An antibody Fv against a Fis family transcriptional regulator

An arginine projects from a short strand of the target, offering a binder both a positive charge and a long side chain to lean against. The target is a Fis family transcriptional regulator from Spirochaetales, and the binder is an antibody Fv. Every structure and every verdict on binding here comes from computation, not from experiment.

Target sequence: MKEKGQSFSEFMVEQGLYEEAQELAAKKILIYQLEAEMKNQNISKNEMAKRLNTSRSAVNNILDTAYNSSIGSLEKMAYALGKRISITLQ

Starting design: VH: EVQLVESGGGLVQPGGSLRLSCAASGFTISSYDIHWVRQAPGKGLEWVASIYVGGGYISYADSVKGRFTISADTSKNTAYLQMNSLRAEDTAVYYCARSPDPPNGIIYDYSLFAYWGQGTLVTVSS VL: DIQMTQSPSSLSASVGDRVTITCRASQSISGYLAWYQQKPGKAPKLLIYSTDKLQSGVPSRFSGSRSGTDFTLTISSLQPEDFATYYCQQGDGGKQTITFGQGTKVEIK

Predicted starting complex, target first:
Amino acid sequence: MKEKGQSFSEFMVEQGLYEEAQELAAKKILIYQLEAEMKNQNISKNEMAKRLNTSRSAVNNILDTAYNSSIGSLEKMAYALGKRISITLQ
Amino acid sequence: EVQLVESGGGLVQPGGSLRLSCAASGFTISSYDIHWVRQAPGKGLEWVASIYVGGGYISYADSVKGRFTISADTSKNTAYLQMNSLRAEDTAVYYCARSPDPPNGIIYDYSLFAYWGQGTLVTVSS
Amino acid sequence: DIQMTQSPSSLSASVGDRVTITCRASQSISGYLAWYQQKPGKAPKLLIYSTDKLQSGVPSRFSGSRSGTDFTLTISSLQPEDFATYYCQQGDGGKQTITFGQGTKVEIK
Repeated sequence: MKEKGQSFSEFMVEQGLYEEAQELAAKKILIYQLEAEMKNQNISKNEMAKRLNTSRSAVNNILDTAYNSSIGSLEKMAYALGKRISITLQ
Repeated sequence: EVQLVESGGGLVQPGGSLRLSCAASGFTISSYDIHWVRQAPGKGLEWVASIYVGGGYISYADSVKGRFTISADTSKNTAYLQMNSLRAEDTAVYYCARSPDPPNGIIYDYSLFAYWGQGTLVTVSS
Repeated sequence: DIQMTQSPSSLSASVGDRVTITCRASQSISGYLAWYQQKPGKAPKLLIYSTDKLQSGVPSRFSGSRSGTDFTLTISSLQPEDFATYYCQQGDGGKQTITFGQGTKVEIK
């Protein structure tokens, strides 16, 4: 089932990234930072699911680079960790 | 250059109201968290309220909930703090502040105060 | 709420001294402690974020560290421009609570 809202790929095109390799690299970095932050805060995937009012399997999907997650889902996860998402190409 | 300029401070009686403005330049206000932090004379810093227009998030300190309202007008690139039912203990310099630029990663800490305005003094006195 | 207790509340020091300021959290936090410097009549300035990372433009004589719930700001060789009040600030870590320590005033001896 497709997530509602703007996909990560659509968000990246909006930010001026057109190459698939650049999108994948940015997504991998984002997911790595979200996972590292969960470890840093000692938050399990089960606890993240509670914070997002969703299932553990949905959390796994958000953290899966191959899944076409919405930017809104990624932003909610970042927010639950005290973070915002901002992609700057520098 | 990132700049934040507060205005709207002044002398007001207890129970009165004031609206503070935070005019932003050098960045688009909807892309960052904007905070109000206050400092009573001779005292420490106290966080008051935050807004993130891009995600629709607003939060308040318990000491001001129900009395203060944070808002933003993106067409004017300006944030506001509407202060109602003012009390003597609200007397302070009010700073507006912005969250940091993202570091070499993609996520940033929205609870940090990387850029600050000069502050505007609010005095609540009979 | 997480409470941040700074110590000392004030200290006197000479140029060239090593200065250490401690901030203790009332419970374990994720390591999102920040340090700010404030001079009289001026807005605070962010020095350190994420416990030990220097904000852009901050001199390397400033450093941060952590041991358990104790966080430390160190100025390795105090300079005339470092006489100020320093605040720690707890980063929310997902709890949406932002709190500052009471402040530490660093004065010239």

Numbering is sequential along each chain and follows no antibody scheme. The arginine is target R84. At the start it forms a salt bridge with heavy-chain D33 and touches heavy-chain Y52, Y108 and Y110. CDR-H3 pairs its backbone with the target strand, R84 to S86, while light-chain Y32 reaches target E37 on a helix. Each step mutates the parent sequence, meaning the best design so far, and is compared with it.

Step 1 is heavy-chain Y52T, and predicted affinity is lower. In the parent sequence this CDR-H2 tyrosine rests against target R84, whereas the mutant yields no reliable model of the complex. Threonine is probably too short to cover the arginine as a ring does. The tyrosine stays.

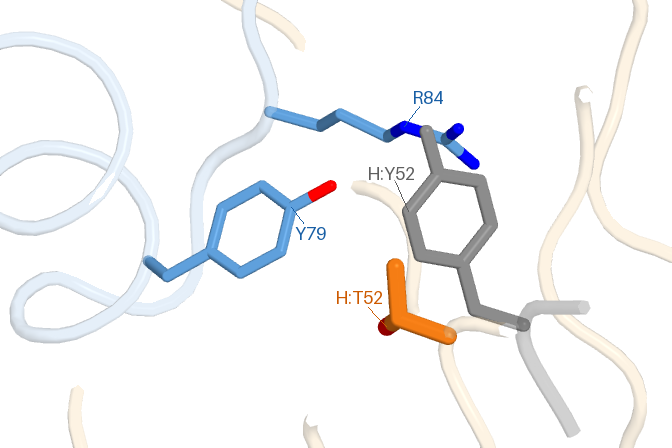
Heavy-chain Y52T beside target Y79 and R84, with the old side chain gray, the new one orange and the target's residues blue. The close-ups each come from a single predicted structure, whose polar contacts are dashed; the text follows the consensus of the predictions, so the two can differ.

Step 2, heavy-chain Y108W, is inferior by the score. This CDR-H3 tyrosine makes a backbone hydrogen bond with target R84 and lies against R84 and S86. With tryptophan the binder cannot be placed with confidence. Aromatic character alone seems insufficient, and the larger ring may fit the strand poorly.

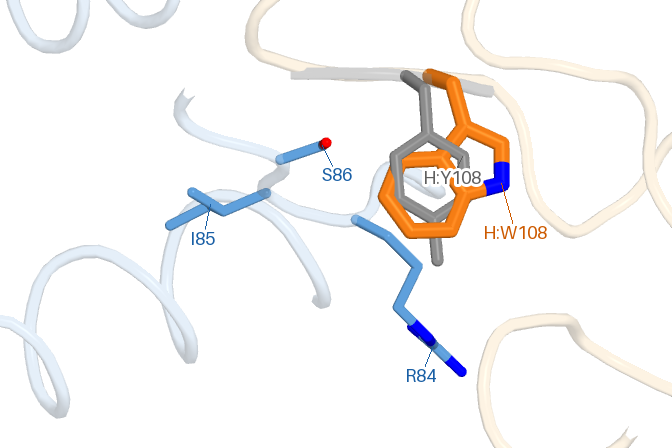
Heavy-chain Y108W with target R84, I85 and S86.

In step 3, heavy-chain I107K lowers predicted affinity. The isoleucine, also in CDR-H3, touches target Q33 and K83, and the mutant has no dependable pose. A plausible reason is that lysine gives up branched nonpolar packing and brings a positive charge near target K83.

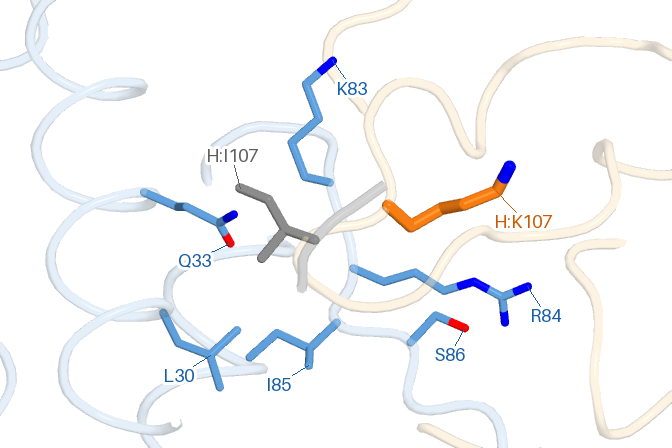
Heavy-chain I107K with target L30, Q33, K83 and the strand from R84 to S86.

Step 4 combines heavy-chain I106N+Y110P, and the pair is superior by the score. Heavy-chain I106 touches target I29, L30 and I87, and its backbone hydrogen bonds to Q33. Asparagine gives up those nonpolar contacts, lies against Q33 and hydrogen bonds to it, and keeps the backbone pairing with target S86. At heavy-chain 110, proline still touches target G82, K83 and R84. It loses the tyrosine's hold on target Y79 and, having no amide hydrogen to donate, the backbone bond to G82. Heavy-chain Y108 also gains contact with target I85.

The loop may sit better along the strand, but neither mutation is tested alone, so neither can take the credit. Both enter the parent sequence.

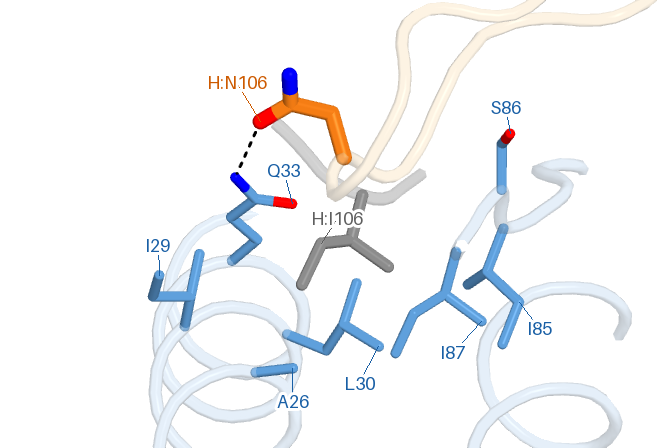
Heavy-chain I106N among target I29, L30, Q33, S86 and I87.

With heavy-chain Y108E in step 5, predicted affinity is far lower. The tyrosine now lies across target R84, I85 and S86, and the glutamate variant gives no trustworthy complex. An acid near an arginine looks attractive on paper, but it apparently cannot replace the ring's broad packing surface.

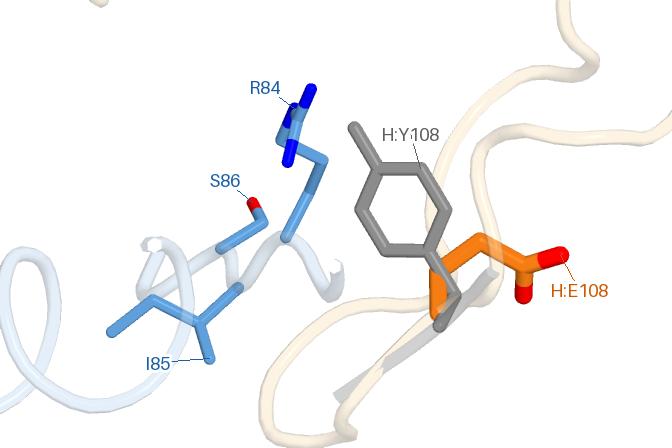
Heavy-chain Y108E with target R84, I85 and S86.

Step 6, heavy-chain Y52D+Y108K, is far inferior by the score. Both tyrosines touch target R84 in the parent sequence, and without them no convincing pose emerges. The result agrees with the earlier losses at each position, although the share due to each mutation is unknown.

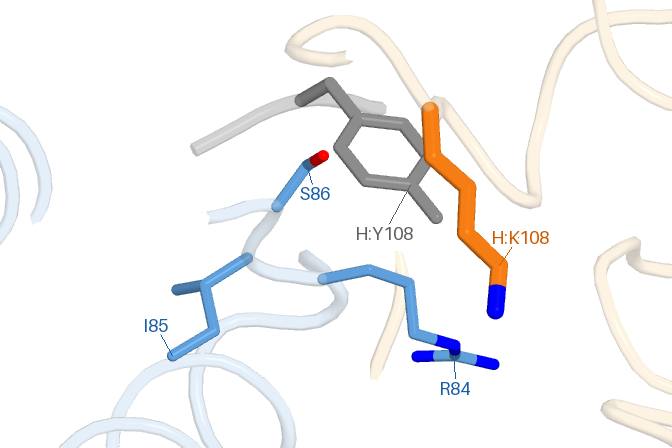
Heavy-chain Y108K, laid onto the earlier design's pose, with target R84, I85 and S86.

Step 7 makes light-chain Q96K, and predicted affinity is essentially unchanged. The CDR-L3 glutamine only grazes target Y79 and G82, while lysine settles against Y79. A lysine's long chain can lie on an aromatic ring, yet the closer contact brings no net gain, and the glutamine is kept.

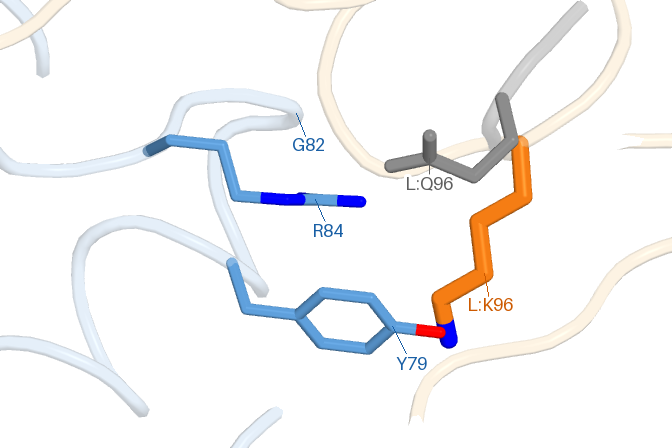
Light-chain Q96K near target Y79, G82 and R84.

Heavy-chain P110I, step 8, is inferior by the score. Isoleucine keeps the proline's contacts with target G82, K83 and R84, reaches Y79 and restores the backbone bond to G82. The contacts therefore do not explain the loss. One possibility is that proline helps by restricting the shape of the loop.

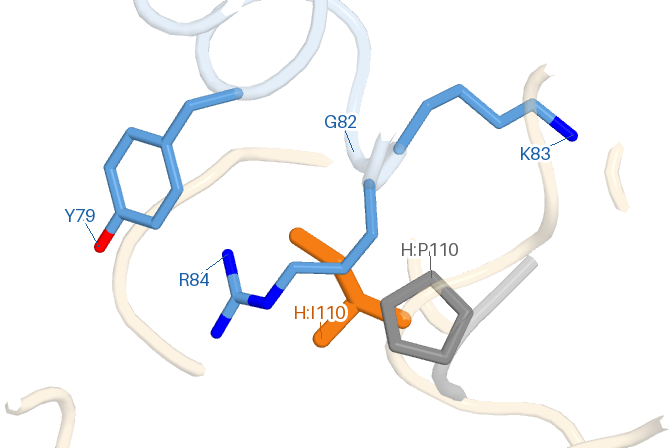
Heavy-chain P110I with target Y79, G82, K83 and R84.

Step 9 tries heavy-chain P110D, and predicted affinity is much lower. The proline's fit against target G82 to R84 gives way to a complex that cannot be modelled reliably. Aspartate is more flexible and costly to shield from water, which may outweigh any attraction to target K83 and R84. Proline remains.

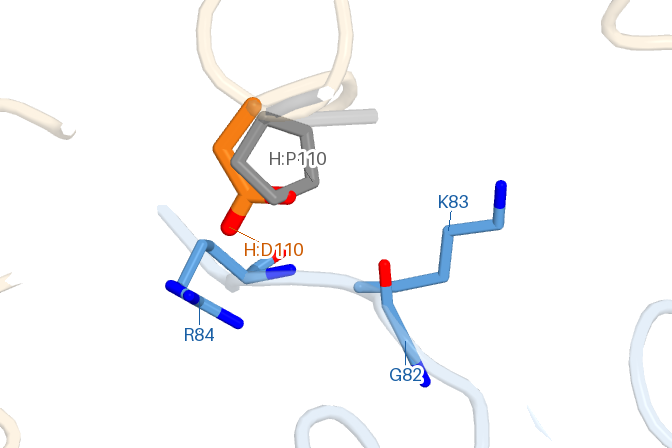
Heavy-chain P110D, laid onto the earlier design's pose, with target G82, K83 and R84.

In step 10, light-chain G31Y comes out about level by the score. Neither residue at this CDR-L1 position holds a lasting contact with the target. Neighbouring light-chain S30 gains a hydrogen bond to target N40 without evident benefit, and the mutation is set aside.

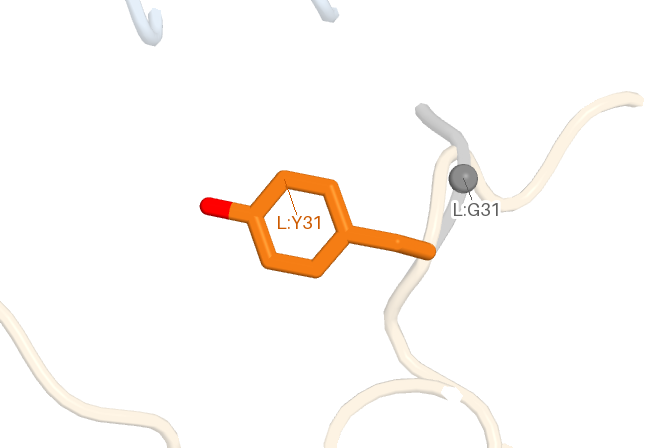
Light-chain G31Y, with no target residue close enough to be drawn.

Step 11 is light-chain Y32W, and predicted affinity is higher. Like the tyrosine, tryptophan hydrogen bonds to target E37 and lies against E37 and K83. Its larger ring may cover those side chains more fully while still supplying a hydrogen bond donor. The gain comes even though target S86 loses its backbone bond with heavy-chain N106 and its contact with heavy-chain Y108. The tryptophan joins the parent sequence.

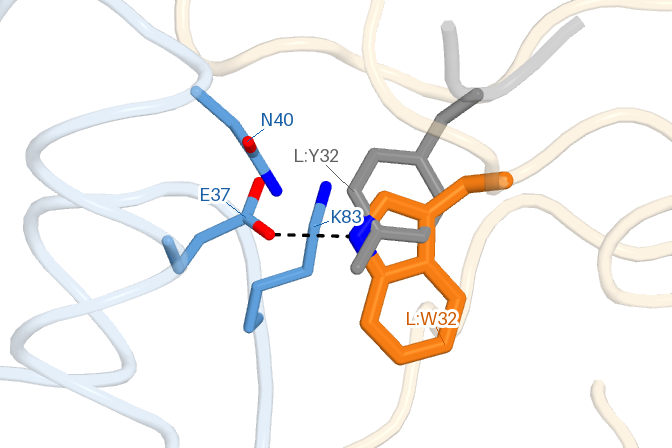
Light-chain Y32W with target E37, N40 and K83.

Step 12 repeats light-chain Q96K on the new parent sequence, and the score hardly moves. Here the glutamine has no stable target contact. Lysine again meets target Y79, and the backbone bond between heavy-chain N106 and target S86 returns. Added contacts evidently need not improve a design, and the mutation is not carried forward.

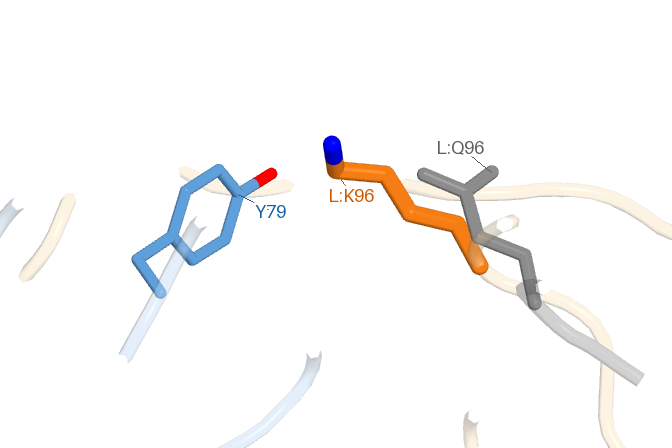
Light-chain Q96K beside target Y79.

Heavy-chain P103D in step 13 leaves predicted affinity about the same. Proline and aspartate each just brush target S86, so this part of CDR-H3 probably tolerates a charge because it lies at the rim of the interface. The parent sequence stands.

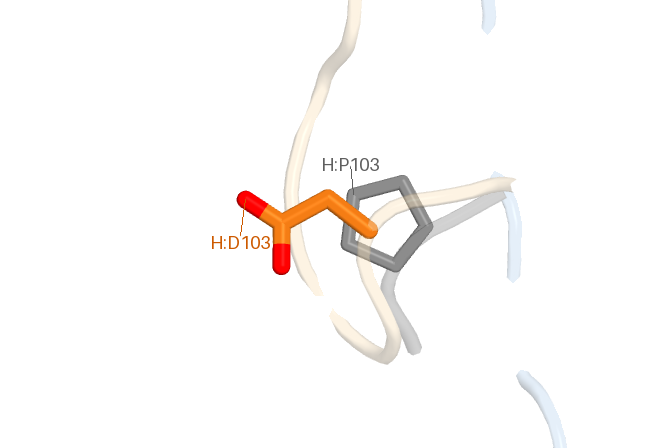
Heavy-chain P103D, with no target residue near enough to be shown.

Step 14, heavy-chain I107L+D109L, is inferior by a wide margin in the score. In the parent sequence, heavy-chain I107 nestles among target Q33, L34, E37 and I85. Leucine keeps Q33, including the backbone hydrogen bond, and E37, but trades L34 and I85 for A78 and K83. At heavy-chain 109, leucine still touches target K83 but cannot form the aspartate's salt bridge. Elsewhere, heavy-chain P102 leaves target S86, and light-chain D92 comes close to the like charge of target E37. The lost salt bridge, the shifted packing and the repulsion could all contribute, and this step cannot separate them.

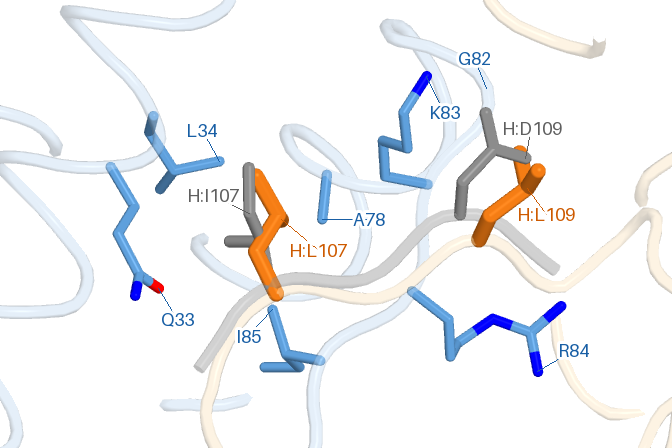
Heavy-chain I107L+D109L with target Q33, L34, A78, K83 and I85.

In step 15, heavy-chain Y108D makes predicted affinity far lower. The tyrosine pairs its backbone with target R84 and lies against R84 and I85, while the aspartate variant has no credible pose. As with glutamate, a charge seems a poor substitute for the ring.

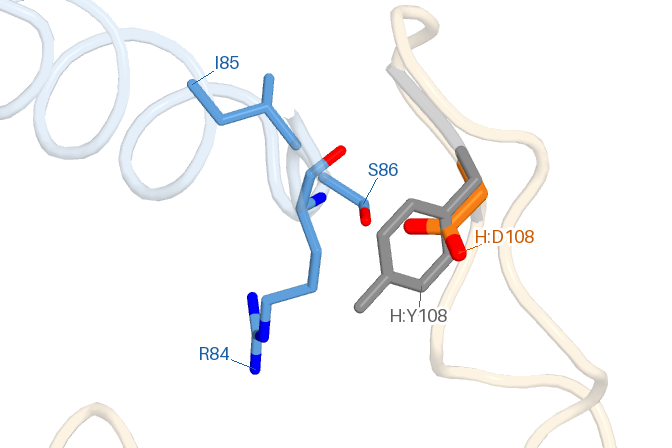
Heavy-chain Y108D with target R84, I85 and S86.

Step 16, heavy-chain F113L, is superior by the score. Neither side chain keeps in touch with the target. The new contacts belong to the other chain: light-chain S30 hydrogen bonds to target E37, light-chain D92 meets target G82, and light-chain Q96 meets target Y79. The base of CDR-H3 commonly lies between the two variable domains, so a smaller residue there may let the light chain settle differently. The mutation is kept.

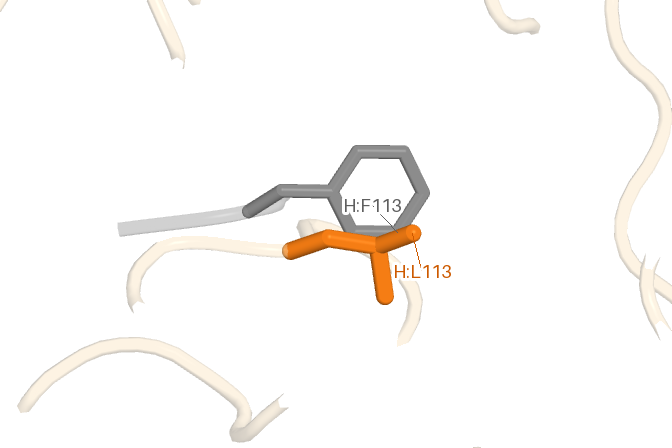
Heavy-chain F113L, with no target residue within drawing range.

The best design overall carries heavy-chain I106N+Y110P+F113L and light-chain Y32W. Its predicted affinity is far higher than that of the starting design, and its interface is modelled with confidence.

Final design: VH: EVQLVESGGGLVQPGGSLRLSCAASGFTISSYDIHWVRQAPGKGLEWVASIYVGGGYISYADSVKGRFTISADTSKNTAYLQMNSLRAEDTAVYYCARSPDPPNGNIYDPSLLAYWGQGTLVTVSS VL: DIQMTQSPSSLSASVGDRVTITCRASQSISGWLAWYQQKPGKAPKLLIYSTDKLQSGVPSRFSGSRSGTDFTLTISSLQPEDFATYYCQQGDGGKQTITFGQGTKVEIK

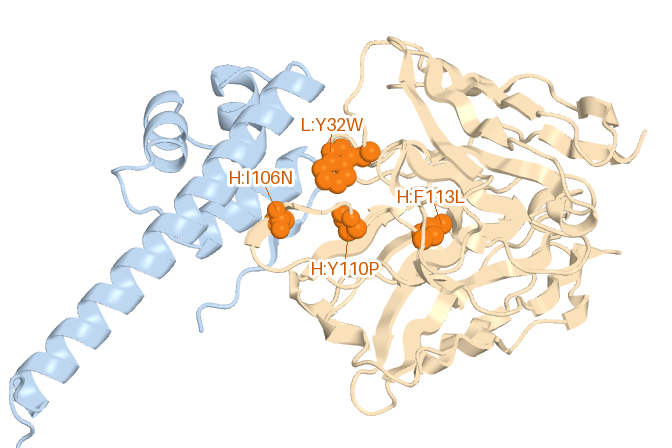
The whole final complex, with the target pale blue, the binder pale orange and the side chains that differ from the start as orange spheres.

The predictions favor a binder that lays CDR-H3 along the target strand, with backbone hydrogen bonds to R84 and S86. Around target R84 they favor tyrosines at heavy-chain 52 and 108, alongside the salt bridge from heavy-chain D33, which is never varied. Heavy-chain 107 is best left as isoleucine, packed between the target's helix and strand, and heavy-chain 109 as an aspartate facing target K83, though that acid is tested only in a double mutation. Proline is preferred at heavy-chain 110, together with an asparagine at 106 that bonds to target Q33. Light-chain 32 favors a large aromatic donor toward target E37, and leucine at heavy-chain 113 appears to help indirectly.

The mutations tried at light-chain 31 and 96 and heavy-chain 103 make little predicted difference. What the predictions disfavor is shrinking heavy-chain Y52, exchanging heavy-chain Y108 even for tryptophan, and putting a charge at heavy-chain 107, 108 or 110, however inviting the target's nearby lysine and arginine make an acid look.